The target, a DUF1292 domain-containing protein from Paenibacillus, had this sequence: MNDNLVPVPLERLKETFGNEIELVAEDGRPEVYEIKAEFQLGPHVYASLQSAAMAKEQEVELFRVILSDSGEPQLETIEDDEEWELAAEAYDDLLFAGDEMP

The starting design, a 71-residue minibinder, had this one: SERERLYAAVVRGAGESDEAFIRALERLLRKGYDADRVIRRLRRLVMHYYPDKISEERFMELAERVRRRLQ

A model of the two together, with the target as the first chain:
């Protein structure tokens, strides 16, 4: 409970879909995203995804991971600003492995 | 998302020039997010990607300049 800011890595998305997942953009075109990380943060599970175009811009997209009624993982937009920032910081922690400046 | 694109623009700007960094940071902070949290996250990202382009001291100096400008 008191460590909601400590991400715990998960591999459920990769075990289900492999290293990549296809998402449909607003214009209806499919786009392939690499699954960069999946992690538990307190009561929620999050994922960071990145397309090749986003990688060039050092951009990563964050989603909440939920389970459908059938038990399949699904991605959900994080609409709450504070939740989004906490998830983003947690992803940064995993990316940097806690490597902080002195 | 727009927020992540704005963060990415600040990081890229820090790799280009002080002016590019300032311009991008100003756009992000005008969105009304928590400035302390935004700057804390950006410090870590910029120092990770461009430690040889901008010192942490210079980053904080420019970030505070933008904060004052927007107050």
């Amino acid at each position: 409970m008191n460590d909601n800011l400590v991400p715990v890595p998960l591999e459920r998305l990769k075990e289900t879909f492999g290293n990549e997942i296809e998402l449909v953009a607003e214009d209806g075109r499919p786009e392939v995203y690499e699954i960069k990380a999946e992690f538990q943060l307190g009561p929620h599970v999050y994922a960071s995804l990145q397309s090749a175009a986003m990688a060039k811009e050092q951009e990563v997209e964050l989603f909440r991971v939920i389970l459908s009624d059938s038990g399949e993982p699904q991605l959900e937009t994080i609409e709450d600003d504070e939740e989004w920032e906490l998830a983003a910081e947690a992803y940064d922690d995993l990316l940097f492995a806690g490597d902080e400046m002195p | 998302s727009e927020r992540e694109r704005l963060y990415a623009a600040v990081v890229r700007g820090a790799g280009e020039s002080d002016e590019a960094f300032i311009r991008a940071l100003e756009r992000l902070l005008r969105k009304g997010y928590d400035a302390d949290r935004v700057i804390r996250r950006l410090r870590r990202l910029v120092m990770h990607y461009y430690p040889d382009k901008i010192s942490e001291e210079r980053f904080m100096e420019l970030a505070e300049r933008v904060r004052r400008r927007l107050q």

The site was largely acidic. One helical stretch of the target presented D81, E85, E89, D92 and D93 alongside the aromatic W84 and F96, and a second patch ran from E57 to E61. The binder faced them mainly with helices 1 and 3. All structures and outcomes here were computed rather than measured, and real binding may differ. Mutations always refer to the binder, and each design was compared with the baseline, the best design up to that point.

The first design carried E56R, in helix 4, where the glutamate had no steady target contact. Following this mutation, the complex was predicted to be less stable, and the start remained the baseline. No reliable binding pose emerged. The contacts offered no explanation, but extra positive charge was evidently not enough to help.

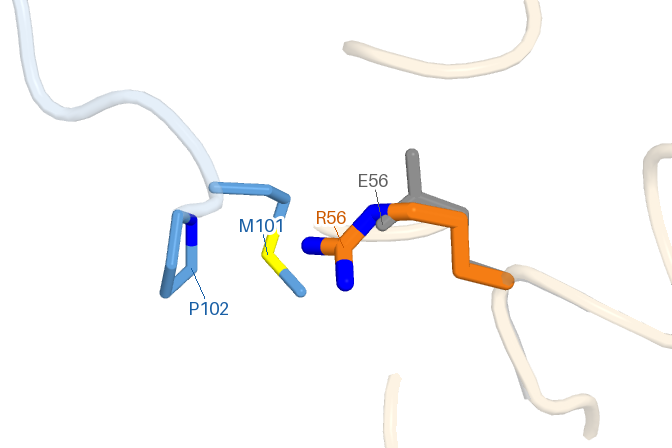
E56R overlaid on the earlier pose near target M101 and P102, with the old side chain gray, the new one orange and target residues blue. Only one of the repeated predictions is pictured each time, with dashes for its possible hydrogen bonds; the text follows the consensus of the predictions, so the two can differ.

The next design combined E4Q, K31R and Y33A. Binder E4 had packed against target E59, V60 and W84, K31 had no steady contact, and Y33 had rested on target D81. With these mutations made, the binder was expected to grip more tightly, and all three entered the baseline. Q4 hydrogen-bonded to target E59, R31 formed a salt bridge with D81, and A33 only grazed E82 and E85. Replacing an acid with an amide may have eased repulsion near E59, though no single mutation could be credited.

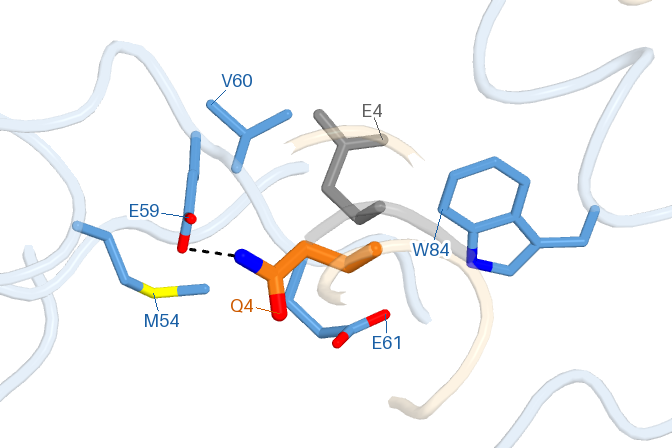
E4Q with target M54, E59, V60, E61 and W84.

R12H and R40E altered two arginines that formed salt bridges with target E57 and E89, respectively. This variant was predicted to bind less tightly than the baseline and was dropped. H12 scarcely reached E57, and E40 had no steady partner. Histidine is shorter than arginine and mostly neutral, while glutamate repels other acids, so either substitution could have contributed.

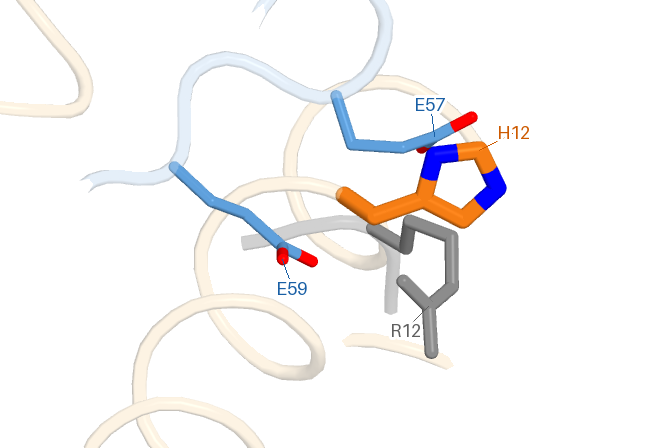
R12H with target E57 and E59.

R5I, R12L and R31W replaced arginines paired with target E26, E57 and D81, respectively. The variant showed much poorer predicted binding and was discarded. It had no dependable pose, plausibly because hydrophobic side chains could not replace the charge pairs, though their separate effects were unknown.

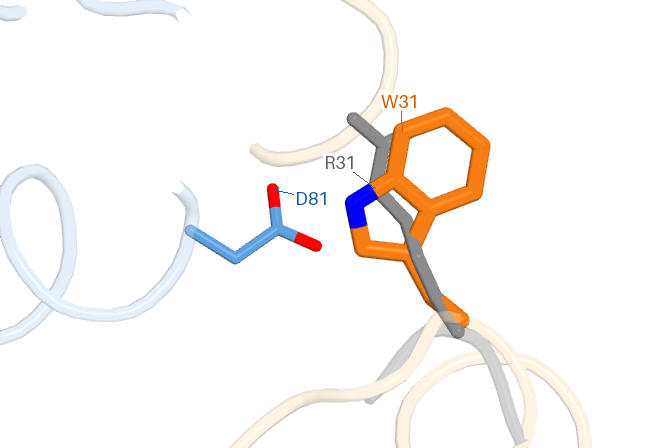
R31W overlaid on the earlier pose beside target D81.

R44Q changed a helix 3 arginine that formed a salt bridge with target D93 and packed against F96. The modeled complex suggested much looser binding, so R44 stayed. The variant could not be placed with confidence. Glutamine is polar but shorter and uncharged, which pointed to a need for arginine's charge or reach.

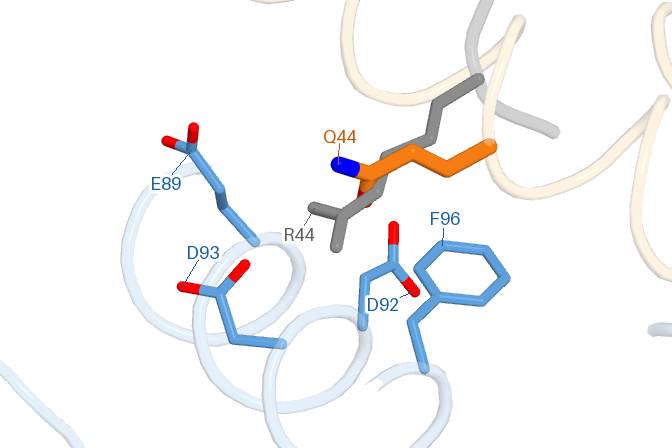
R44Q with target E89, D92, D93 and F96.

G13A added a methyl group in helix 1, where the glycine had no steady target contact. The prediction flagged an affinity gain, and A13 joined the baseline. It made no steady contact either, although binder A33 now packed against target D81. Alanine favors helices more than glycine does, so the benefit may have come from a steadier helix 1.

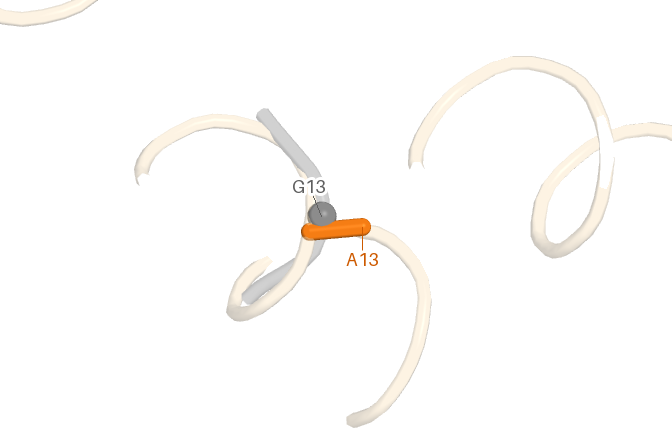
G13A, with no target residue close enough to be drawn.

R3L, Q4L and G32D came together. Binder R3 had packed against target D81, W84 and E85, forming salt bridges with both acids; Q4 had hydrogen-bonded to E59; and G32 had just brushed D81. Following these mutations, the complex was predicted to be far less stable, and none was kept. No convincing pose was found. The leucines could not make those polar bonds, and the aspartate put negative charge near D81, all plausible costs.

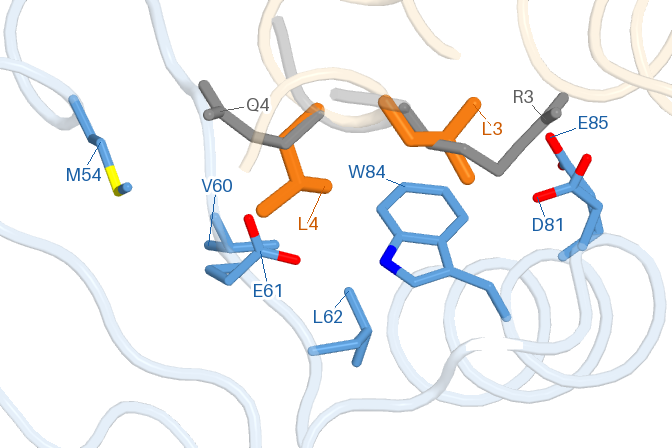
R3L and Q4L overlaid on the earlier pose, with target residues including V60, E61, D81, W84 and E85.

R44F returned to the arginine that paired with target D93 and now packed against both D92 and F96. With phenylalanine there, the binder was expected to grip far more loosely, and the baseline stood. Again the pose was uncertain. An aromatic ring might have suited F96, but like glutamine it lacked a charge for D93, suggesting that the salt bridge mattered.

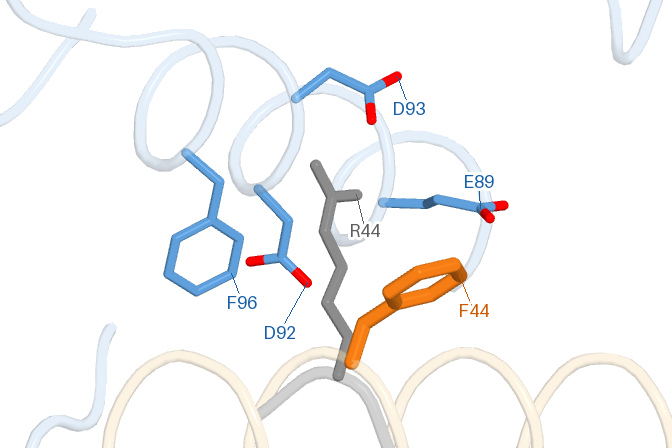
R44F overlaid on the earlier pose with target E89, D92, D93 and F96.

H48I changed another helix 3 residue that lay against target F96. The variant was predicted to bind much less tightly and was set aside. It yielded no trustworthy pose. Histidine's flat, polar ring may have fitted between F96 and the nearby D99 better than a branched hydrocarbon could.

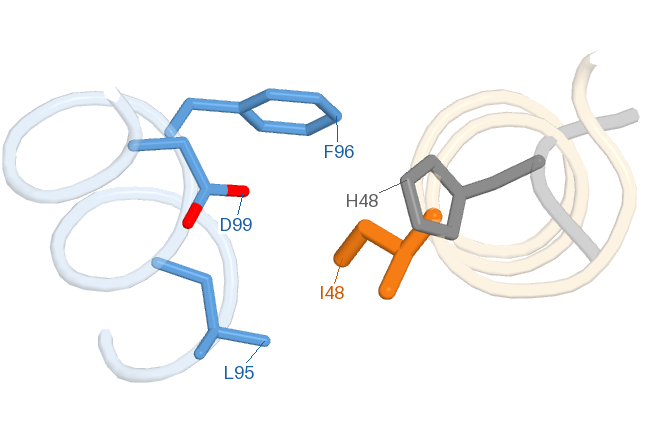
H48I with target L95, F96 and D99.

S1V and Y49L were tried as a pair. Binder S1 had hydrogen-bonded to target E61 through both backbone and side chain, and Y49 had packed against Q58. The variant showed better predicted binding and became the baseline. V1 kept the backbone bond, while L49 packed against both Q58 and F96 and gained a backbone hydrogen bond to Q58. Binder Q4 also shifted its packing from target E59 to M54. Leucine may have helped by touching both parts of the site, but its effect was not separated from valine's.

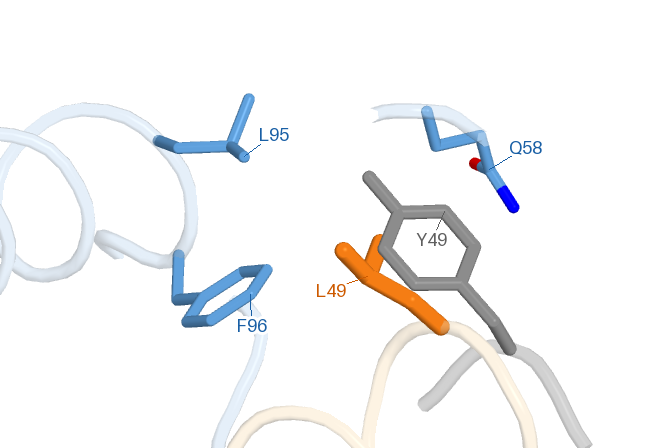
Y49L with target Q58, L95 and F96.

V1A shortened the residue whose backbone bonded to target E61. The modeled complex suggested much looser binding, and V1 was retained. A1 hardly touched E61. Farther away, binder L49 lost its bond to target Q58 and its packing on F96, and binder Y50 lost its bond to the backbone of target E57. Serine and valine had both supported the E61 bond, so alanine may have been too small to hold the terminus in place.

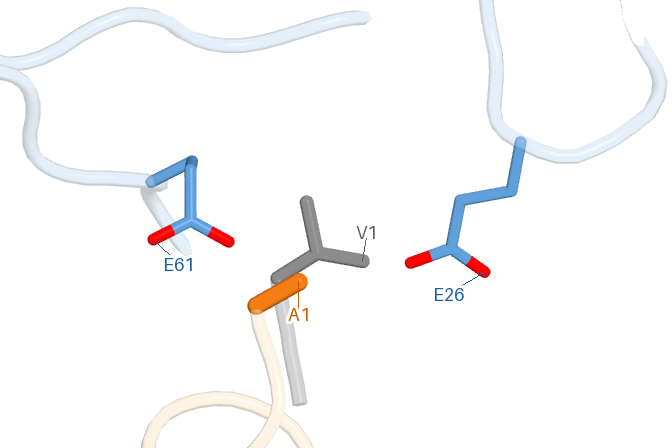
V1A with target E26 and E61.

L49M replaced the leucine that touched target Q58 and F96. The prediction flagged a large affinity loss, so L49 remained. Methionine packed against Q58 alone, without the backbone bond, and binder Q4 and Y50 also lost contacts. Tyrosine had likewise touched only Q58, suggesting that leucine's compact, branched shape fitted this position best.

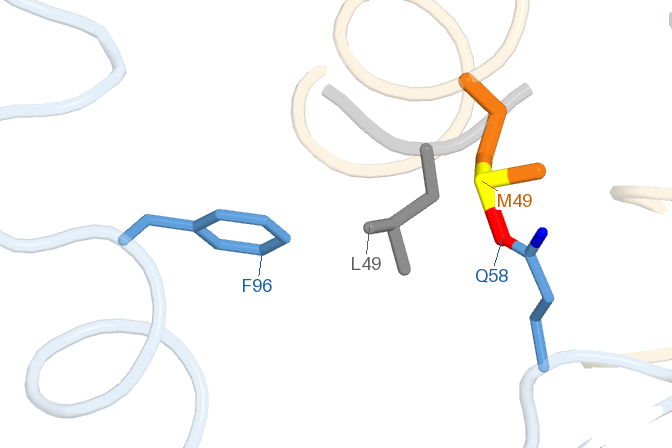
L49M with target Q58 and F96.

R3L was then tried alone, replacing the arginine that lay against target W84 and paired with D81 and E85. Following this mutation, the complex was predicted to be far less stable, and R3 was kept. Leucine still packed against all three residues, but both salt bridges vanished, as did the hydrogen bonds from binder V1 to target E61 and from binder Y7 to target E85. Packing apparently could not substitute for charge here.

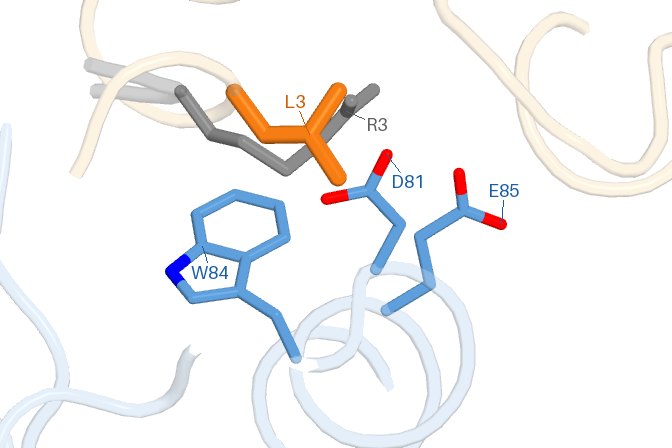
R3L with target D81, W84 and E85.

A33Y restored the original tyrosine in a loop where alanine now packed against target D81. With this change, the binder was expected to grip far more loosely, so A33 stayed. No reliable pose remained. Since the starting design had accommodated tyrosine, the intervening mutations may have left less room for its ring.

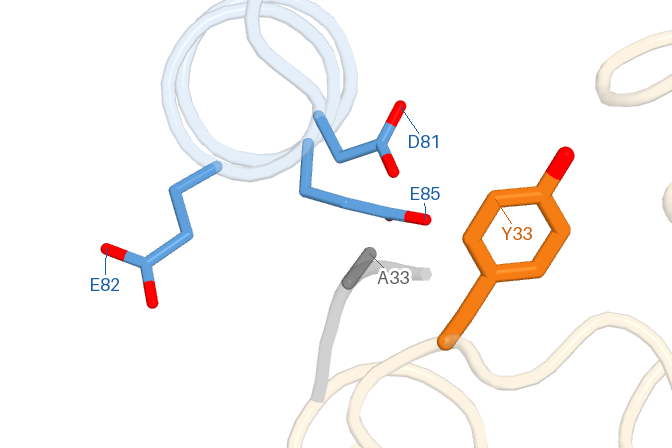
A33Y with target D81, E82 and E85.

L45P changed a helix 3 leucine that packed against target F96. The variant was predicted to bind much less tightly and was not carried forward. Its placement was uncertain. Proline lacks the backbone NH needed for helical hydrogen bonding, so it probably distorted the helix as well as removing leucine's packing.

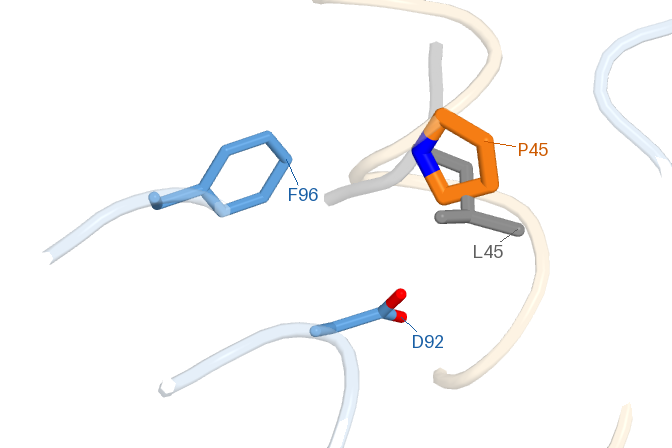
L45P with target D92 and F96.

A33Y was next combined with R41H. Binder A33 had rested on target D81, while R41 had packed against A88 and formed a salt bridge with D92. The variant showed much poorer predicted binding, leaving the baseline unchanged. It too lacked a dependable pose. Histidine would probably weaken the D92 pairing, but A33Y alone had already caused a large setback, so R41H could not be judged.

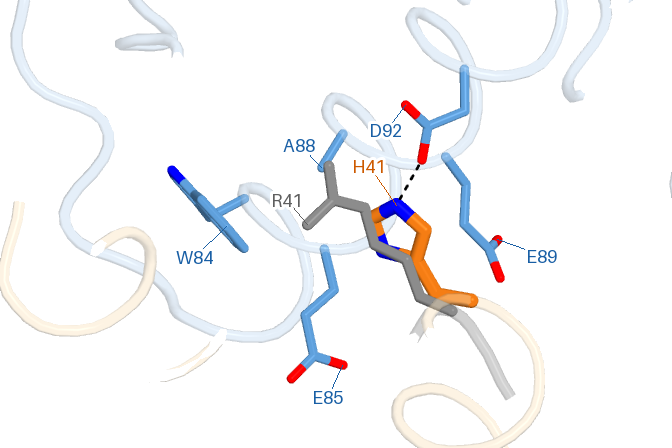
R41H with target W84, E85, A88, E89 and D92.

I22E placed an acid in helix 2, where the isoleucine had no steady target contact. The modeled complex suggested tighter binding, and the mutation was adopted. Binder E22 made no steady contact either, so any benefit was presumably indirect, and the contacts did not explain it.

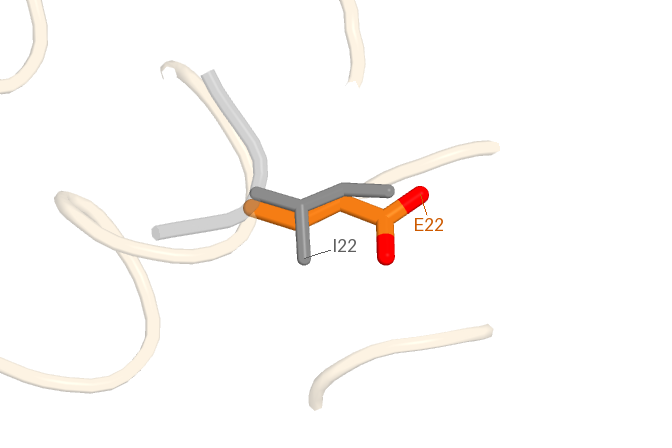
I22E, with no target residue near enough to be drawn.

That design was the best overall and was predicted to bind far better than the start, with a confidently modeled interface. It carried S1V, E4Q, G13A, I22E, K31R, Y33A and Y49L, giving this sequence: VERQRLYAAVVRAAGESDEAFERALERLLRRGADADRVIRRLRRLVMHLYPDKISEERFMELAERVRRRLQ

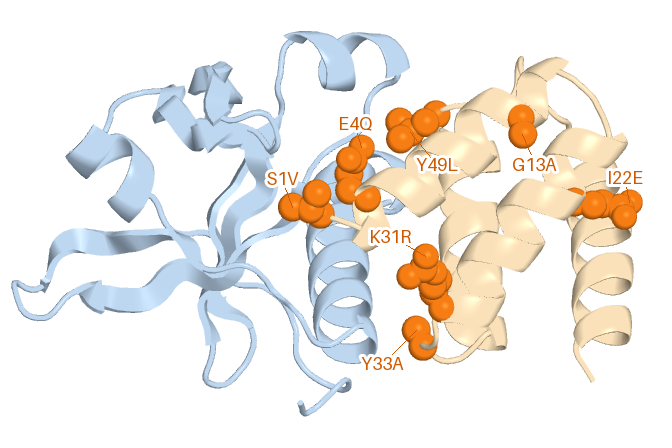
The final complex, with the target pale blue, the binder pale orange and side chains that differ from the start shown as orange spheres.

The predictions favored long, positive side chains placed against particular target acids. The clearest cases were binder R3, against D81 and E85, and binder R44, against D93. In the final model, binder R5, R37, R41 and K53 added salt bridges, though none was tested alone. Around target F96, the favored arrangement was leucine at binder positions 45 and 49 and histidine at 48, which also bonded to target D99. At the other end, it was valine at 1 and a neutral amide at 4 by target E61 and E59, with binder Y7 against target W84 and E85. Alanine was preferred at binder positions 13 and 33, and glutamate at 22, away from the interface.

The predictions argued against trading interface arginines for neutral or acidic residues, shrinking V1, returning a bulky ring to position 33 or putting proline in helix 3. They also disfavored treating hydrophobic side chains as interchangeable at position 49, or assuming that added positive charge would help wherever it was placed.